The starting design was an 82-residue minibinder that lay with its second and third helices against the target, a bacterial four helix bundle protein. All structures here were modelled, and every effect on binding came from a calculation rather than an experiment.

Target sequence: MSSEFNRCDLRDRTTAFAIQVVHLYGSLPIKDRYDIQVAGKQIIRSGTSVAANYRKASRARSKADFISKIDICTQEADETLLWLEVLSKGCKLDLKEIKPLKQEANELIAIFVTMSKKSKD

Starting design: DDDDDDDDDDERFEFDLKLLEELVIAFILFLDELADDADDDDDDDDDDDDDDEDFDENDADLMDEAQDELIDAIIEIRLKAQ

Modelled complex:
Amino acid sequence: MSSEFNRCDLRDRTTAFAIQVVHLYGSLPIKDRYDIQVAGKQIIRSGTSVAANYRKASRARSKADFISKIDICTQEADETLLWLEVLSKGCKLDLKEIKPLKQEANELIAIFVTMSKKSKD
Amino acid sequence: DDDDDDDDDDERFEFDLKLLEELVIAFILFLDELADDADDDDDDDDDDDDDDEDFDENDADLMDEAQDELIDAIIEIRLKAQ
Repeated sequence: MSSEFNRCDLRDRTTAFAIQVVHLYGSLPIKDRYDIQVAGKQIIRSGTSVAANYRKASRARSKADFISKIDICTQEADETLLWLEVLSKGCKLDLKEIKPLKQEANELIAIFVTMSKKSKD
Repeated sequence: DDDDDDDDDDERFEFDLKLLEELVIAFILFLDELADDADDDDDDDDDDDDDDEDFDENDADLMDEAQDELIDAIIEIRLKAQ
């Protein structure tokens, strides 16, 4: 299991996650729906931040900095879950893209938590 | 009220979706290019002590700026498509 934690695989997975978030955003019915527009902007930011902070982690020069950036990846993936919940339950959207994104966000969180724990000892 | 707008949205929506995807891919390629240039970190041979805010700050600023530009572009394109 842990042998699959190589950095290239997570670079690809965080990239795919950001693309999936943008695909969801492109599907949002934002016309005259300010609540959807606000949630959509937030989910773009949090979803792309996962990939961006993973790249910052790959540049970390100390263990503490690496752990900090990985924990930010966890926070941003969790915030993406929040905005998915807002879109589905608050804005009442039934979009096919939401469920796979929730599942992938949860999987990424589990990986990041494991990476953070392993780096702490 | 806005019947005329609905007829064209399908074609524009699909075009904008591909553009959004291309923007994300370009952003990711830029981040990967910064990481590949980080192979130059081997040339950073004097800072083993490393508190290293210096090195990370330049790349982190470039990444943050690129992300802000990406987000702004995505939102603007999507607003045009409505």

The binder's second helix ran from target H23 and V22 past I19 and T15 to the arginines R11, R55 and R59. Its third helix ran back over target K56, T48 and I44, finishing beside the loop that holds target L28 and I30. Each candidate was made from the best design so far, called the parent, and edits always refer to binder residues.

D56L/D59I/R78N gave a worse predicted binder than the parent. In the third helix, L56 traded an unfavorable approach to target D65 for packing on target R61, but I59 lost the salt bridge to target R59. Binder R78 had lain across target Y25, G26 and I30 and hydrogen-bonded to the backbone of target G26 and L28, whereas the shorter asparagine reached only Y25. Either loss could have outweighed the gains.

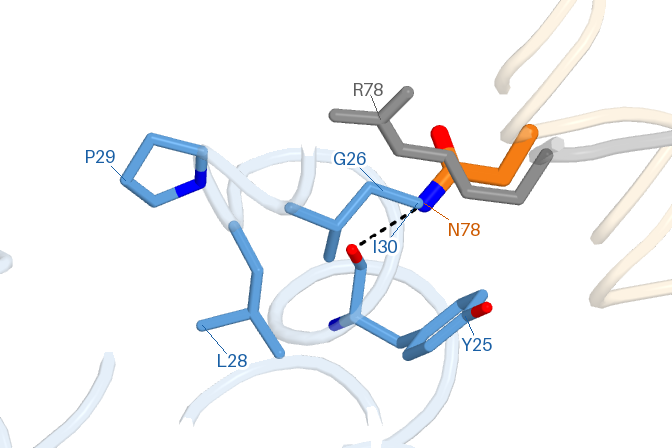
R78N beside target Y25, G26, L28 and I30, with the old side chain gray, the new one orange and target residues blue. Only one of the repeated predictions is pictured each time, with dashes for its possible hydrogen bonds; the text follows the consensus of the predictions, so the two can differ.

Had A35K/D56E/I71K gone ahead, the parent was expected to remain by far the better binder. Binder A35 had touched target R59, and I71 had rested on target I44 and R45. Both lysines therefore brought positive charge toward arginines, while E56 kept an acid near target D65. Repulsion was a plausible cause, but the candidate could not be placed reliably on the target.

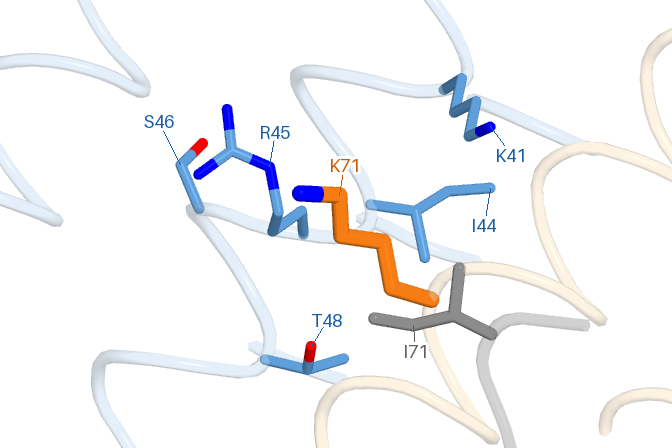
I71K laid onto the parent's pose, among target K41, I44, R45 and T48.

The predicted affinity of L70N came out far behind the parent's. Binder L70, in the third helix, had only grazed target T48, so direct contact hardly explained why no dependable pose emerged. A polar asparagine, which also favors helices less than leucine does, may have unsettled the binder's own packing.

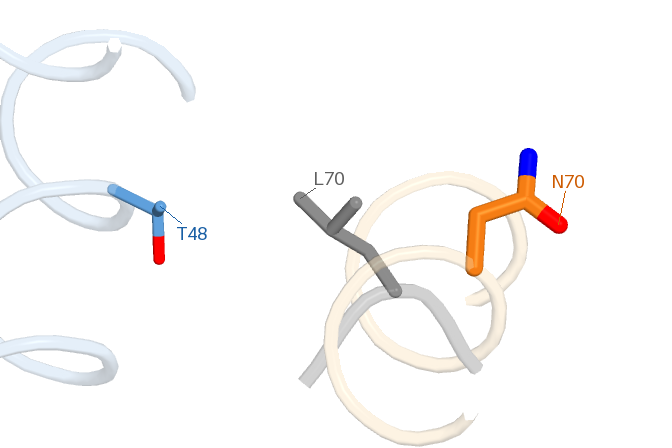
L70N laid onto the parent's pose, next to target T48.

As a variant of the parent, E21Y/I74W was modelled as a much weaker binder. E21 in the second helix had leaned on target I19, and I74 in the third had fitted against target Y25 and I44. The large rings may have lacked room, though the uncertain pose left neither edit clearly to blame.

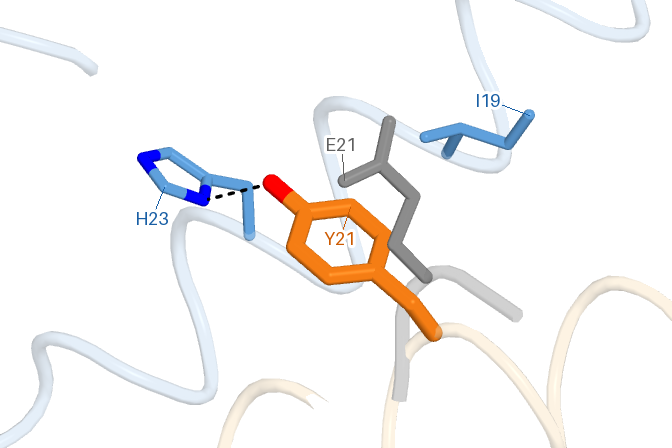
E21Y with target I19 and H23.

L17Y gave a better predicted binder and became the parent. Early in the second helix, tyrosine lay against target H23 just as leucine had, and its flat ring probably suited the histidine better. Nearby, binder F13 gained a backbone hydrogen bond with target S27, and binder R12 paired with target E97 while approaching the like-charged K96.

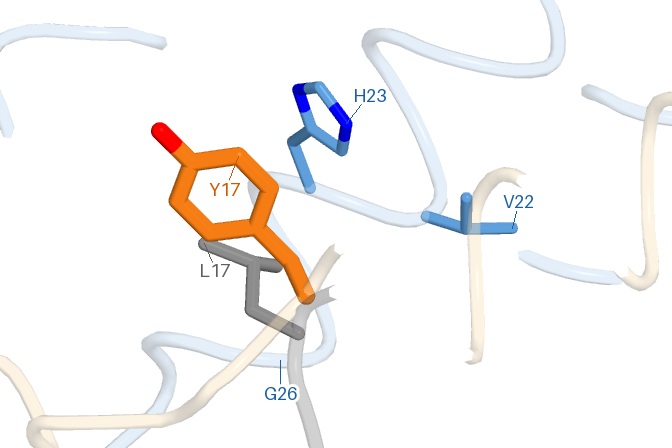
L17Y with target V22, H23 and G26.

With L70M/R78K in place, the candidate was expected to roughly match the parent, which was kept. Methionine preserved the contact with target T48. Lysine reproduced arginine's packing and its hydrogen bonds to the backbone of target G26 and L28, suggesting that either long, positive side chain could serve. The recent contacts of binder R12 and F13 disappeared without evident cost.

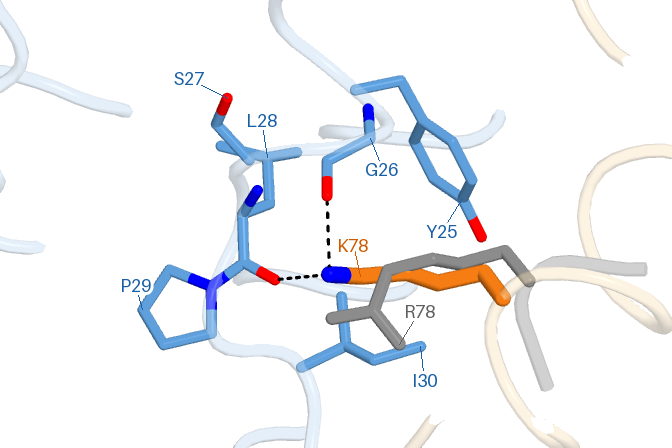
R78K beside the target stretch from Y25 to I30.

In computed affinity, D56W/A60Q came out behind the parent. Tryptophan removed the like-charge pairing with target D65 but found no lasting partner, and Q60, also in the third helix, skimmed target K56 as alanine had. The contacts of binder R12 and F13 were lost again, but that had been harmless before, so the contacts offered no clear explanation.

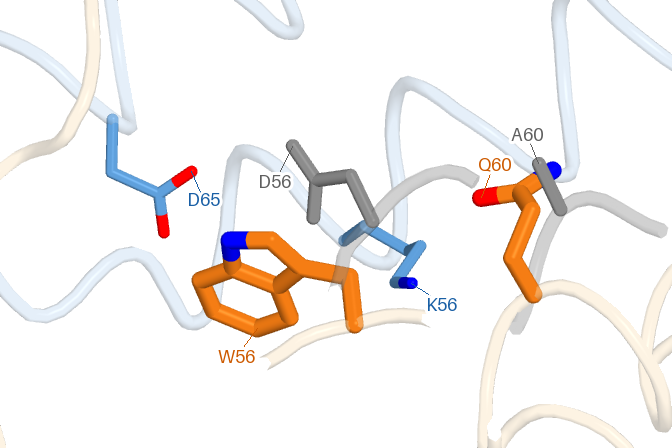
D56W/A60Q near target K56 and D65, with the old binder laid onto the new pose.

R78D was predicted to be a far weaker binder than its parent. No trustworthy pose remained. Aspartate is short and negative and has no side-chain hydrogen bond donor, so it presumably could neither span target Y25 and I30 nor satisfy the backbone carbonyls of target G26 and L28, as arginine and lysine had.

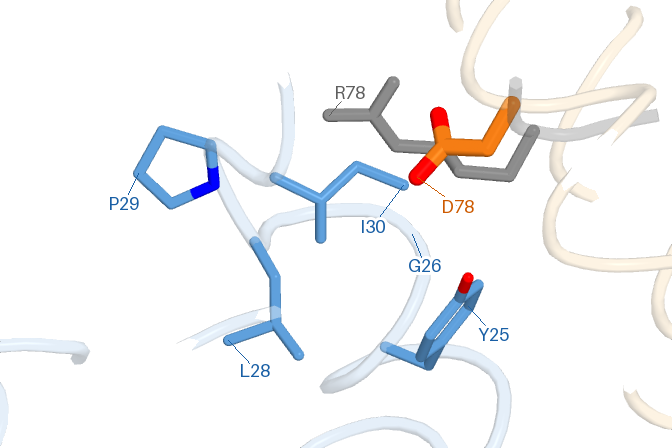
R78D with target Y25, G26, L28 and I30.

I28L/L70M made a better binder in the prediction, and both edits were carried forward. In the middle of the second helix, I28 had only brushed target T15, A51 and R55. Leucine, which branches farther from the backbone, settled against all of them and target A52. M70 stayed on target T48 and had already appeared in a neutral candidate, making L28 the likelier contributor, although it was not tested alone.

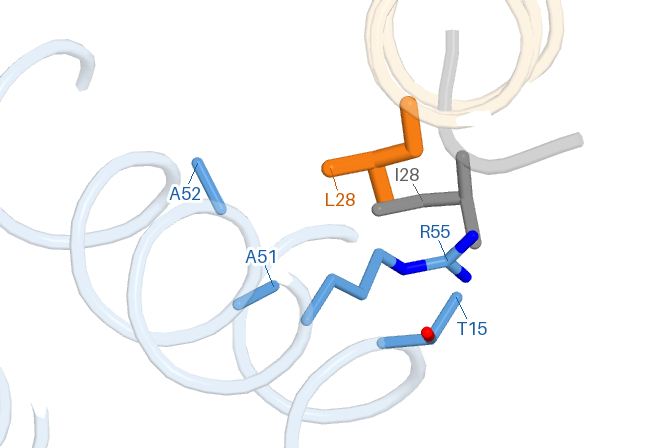
I28L with target T15, A51, A52 and R55.

Had L20A been adopted, the new parent would have been about matched in predicted binding. The small alanine gave up most of this second-helix position's contact with target V22, while binder F15 came to rest on target Y25, perhaps compensating. Leucine was retained.

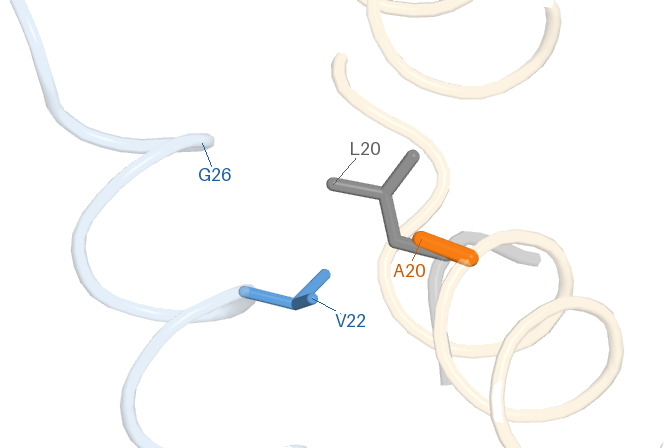
L20A with target V22 and G26.

The modelled affinity of L31V/A35I/D42L came out ahead, and this candidate became the parent. Along the second helix, V31 kept the contact with target A52, and I35 spread over target R55, K56 and R59, where alanine had reached only R59. L42 met target R61, whereas aspartate had had no consistent partner. Arginine and lysine have long hydrocarbon stems, which probably made these nonpolar side chains good neighbors, but the credit could not be divided among the edits.

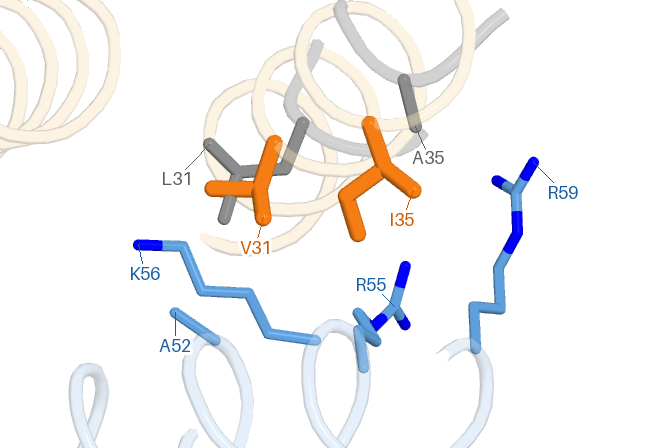
A35I and L31V with target A52, R55, K56 and R59.

As a variant of that parent, L20A/D32E/L42M was computed to bind about equally well and was not kept. E32 preserved the salt bridges to target R11 and R55 and added packing on R55. A20 again drew back from target V22 as binder F15 met target Y25. M42 scarcely reached target R61, and binder D39 lost its salt bridges to target R59 and R61, so gains and losses may have cancelled.

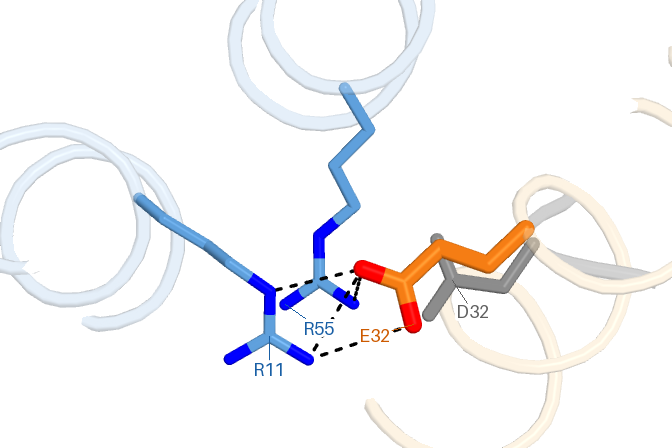
D32E with target R11 and R55.

D36N/M63F/L79V brought no real change in predicted binding, and the parent stayed. In the second helix, N36 replaced a salt bridge to target R59 with a hydrogen bond. In the third, the larger F63 made fuller contact with target K56, while the smaller V79 nearly let go of target I30. In this combination, the charge at binder position 36 appeared dispensable.

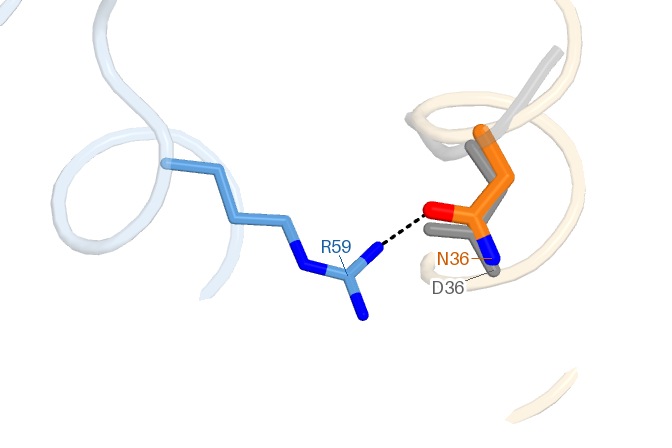
D36N with target R59.

If F27Y/D37L had gone ahead, the parent was expected merely to be matched, and neither edit was retained. Both lay in the second helix. Y27 covered target T48 and A52 as phenylalanine had, with no new target partner for its hydroxyl, and position 37 stayed clear of the target with either side chain.

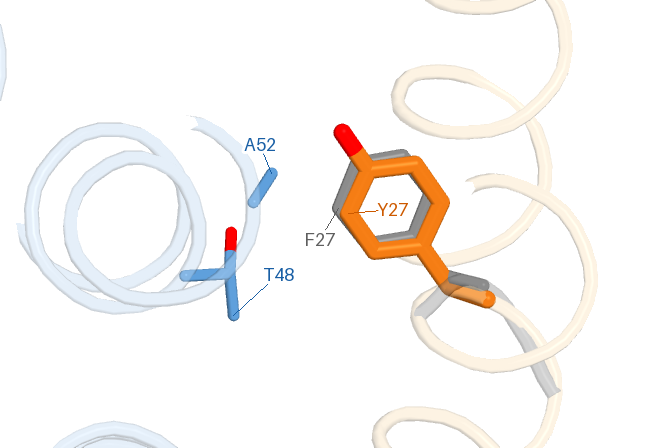
F27Y with target T48 and A52.

The predicted affinity of L29F/D39E/D56E came out about even, leaving the parent in place. F29 only skirted target R55, like the leucine before it, and E56 made glancing contact with target K69. E39 held the salt bridge to target R59 but lost the one to R61, which suggested some tolerance at this edge of the interface.

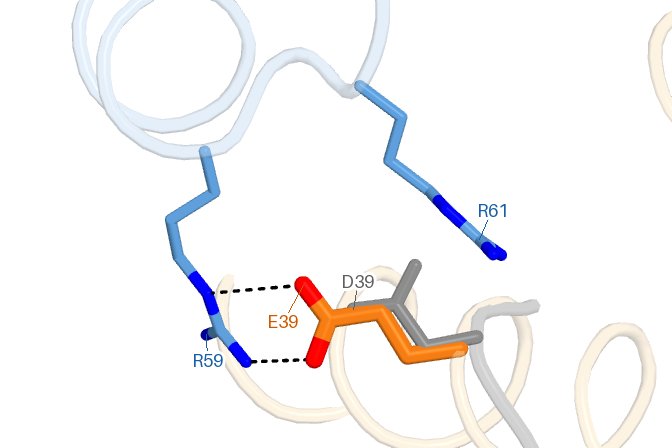
D39E with target R59 and R61.

D36L/I74Y/Q82F was modelled as a far weaker binder than the parent. Binder I74 had nestled among target V22, Y25 and I44, but tyrosine made no stable contact. L36 exchanged the salt bridge with target R59 for packing, and the terminal F82 still touched target K31 but lost the hydrogen bond to its backbone and the contact with target I30. Together with the earlier tryptophan, this suggested that position 74 had little room for a ring, although neither substitution was isolated.

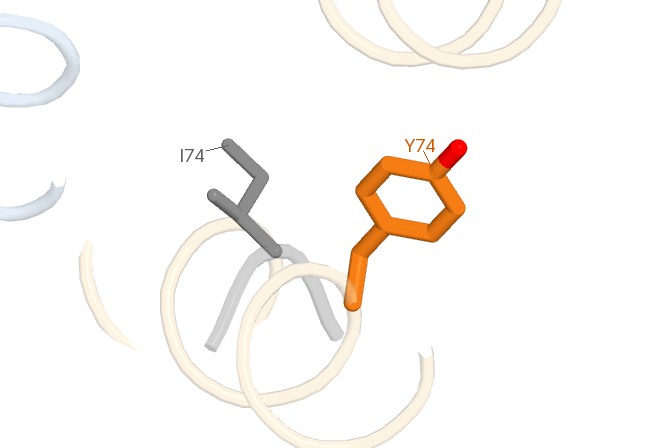
I74Y, with the old binder laid onto the new pose and no target residue near enough to draw.

L20A, now alone on the current parent, gave essentially no change in predicted binding and was not carried forward. Once more the contact with target V22 faded and binder F15 met target Y25. The leucine's bulk seemed unnecessary, but removing it offered no advantage.

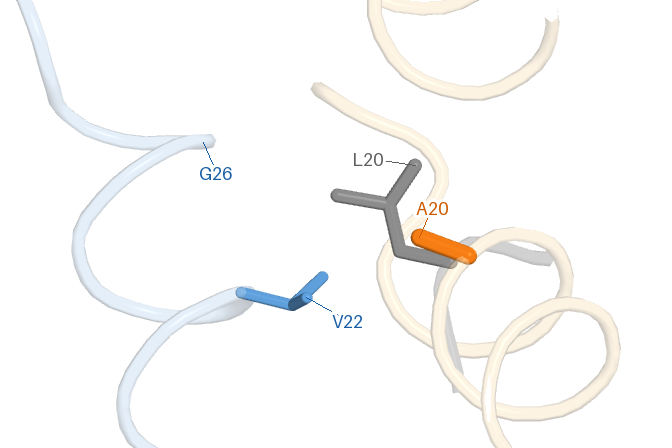
L20A beside target V22 and G26.

With Y17H/L42I/D68N applied, the candidate was expected to bind about as well as the parent, which stood. H17 kept a ring against target H23 and G26 and added hydrogen bonds to target S27 and the H23 backbone, consistent with an aromatic residue suiting that spot. I42 stayed on target R61, while N68 in the third helix lost a salt bridge to target R45, possibly offsetting the new bonds.

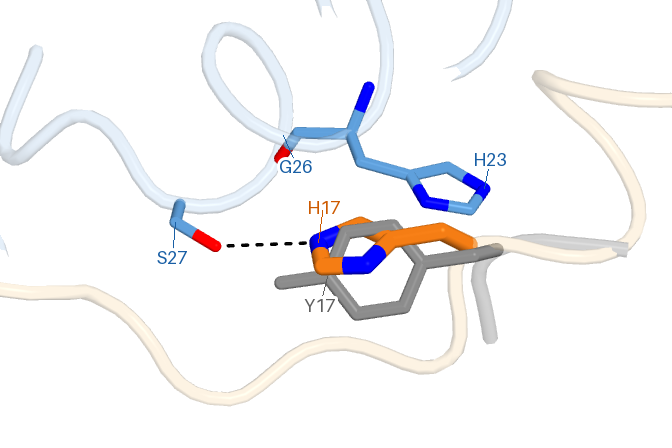
Y17H with target H23, G26 and S27.

The best design overall was thus L17Y/I28L/L31V/A35I/D42L/L70M. It was predicted to bind far better than the starting design, and its interface was modelled with confidence.

Final design: DDDDDDDDDDERFEFDYKLLEELVIAFLLFVDELIDDADDDLDDDDDDDDDDEDFDENDADLMDEAQDEMIDAIIEIRLKAQ

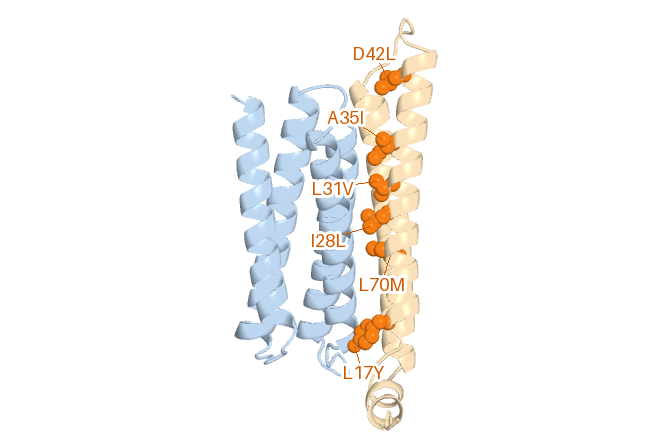
The whole final complex, with the target pale blue, the binder pale orange and side chains that differ from the start as orange spheres.

Overall, the predictions favored two helices with closely fitting nonpolar side chains, flanked by complementary charges. On the binder's second helix, that meant an aromatic ring at 17 against target H23, leucine at 28 against target T15, A51, A52 and R55, and, as a group, aliphatic residues at 31, 35 and 42 along target A52 and the basic stretch from R55 to R61. Either acid at 32 paired with target R11 and R55, while positions 20, 29 and 37 tolerated the changes tried.

On the third helix, the favored designs had leucine or methionine at 70 by target T48, isoleucines at 71 and 74 around target I44, and arginine or lysine at 78 to reach the backbone of target G26 and L28. Binder Q67, never varied, hydrogen-bonded to target R45, T48 and S49. The predictions argued most directly against asparagine at 70 and aspartate at 78. Less certainly, because those edits came in combinations, they also disfavored large rings at 74 and lysines at 35 or 71, facing the target's arginines.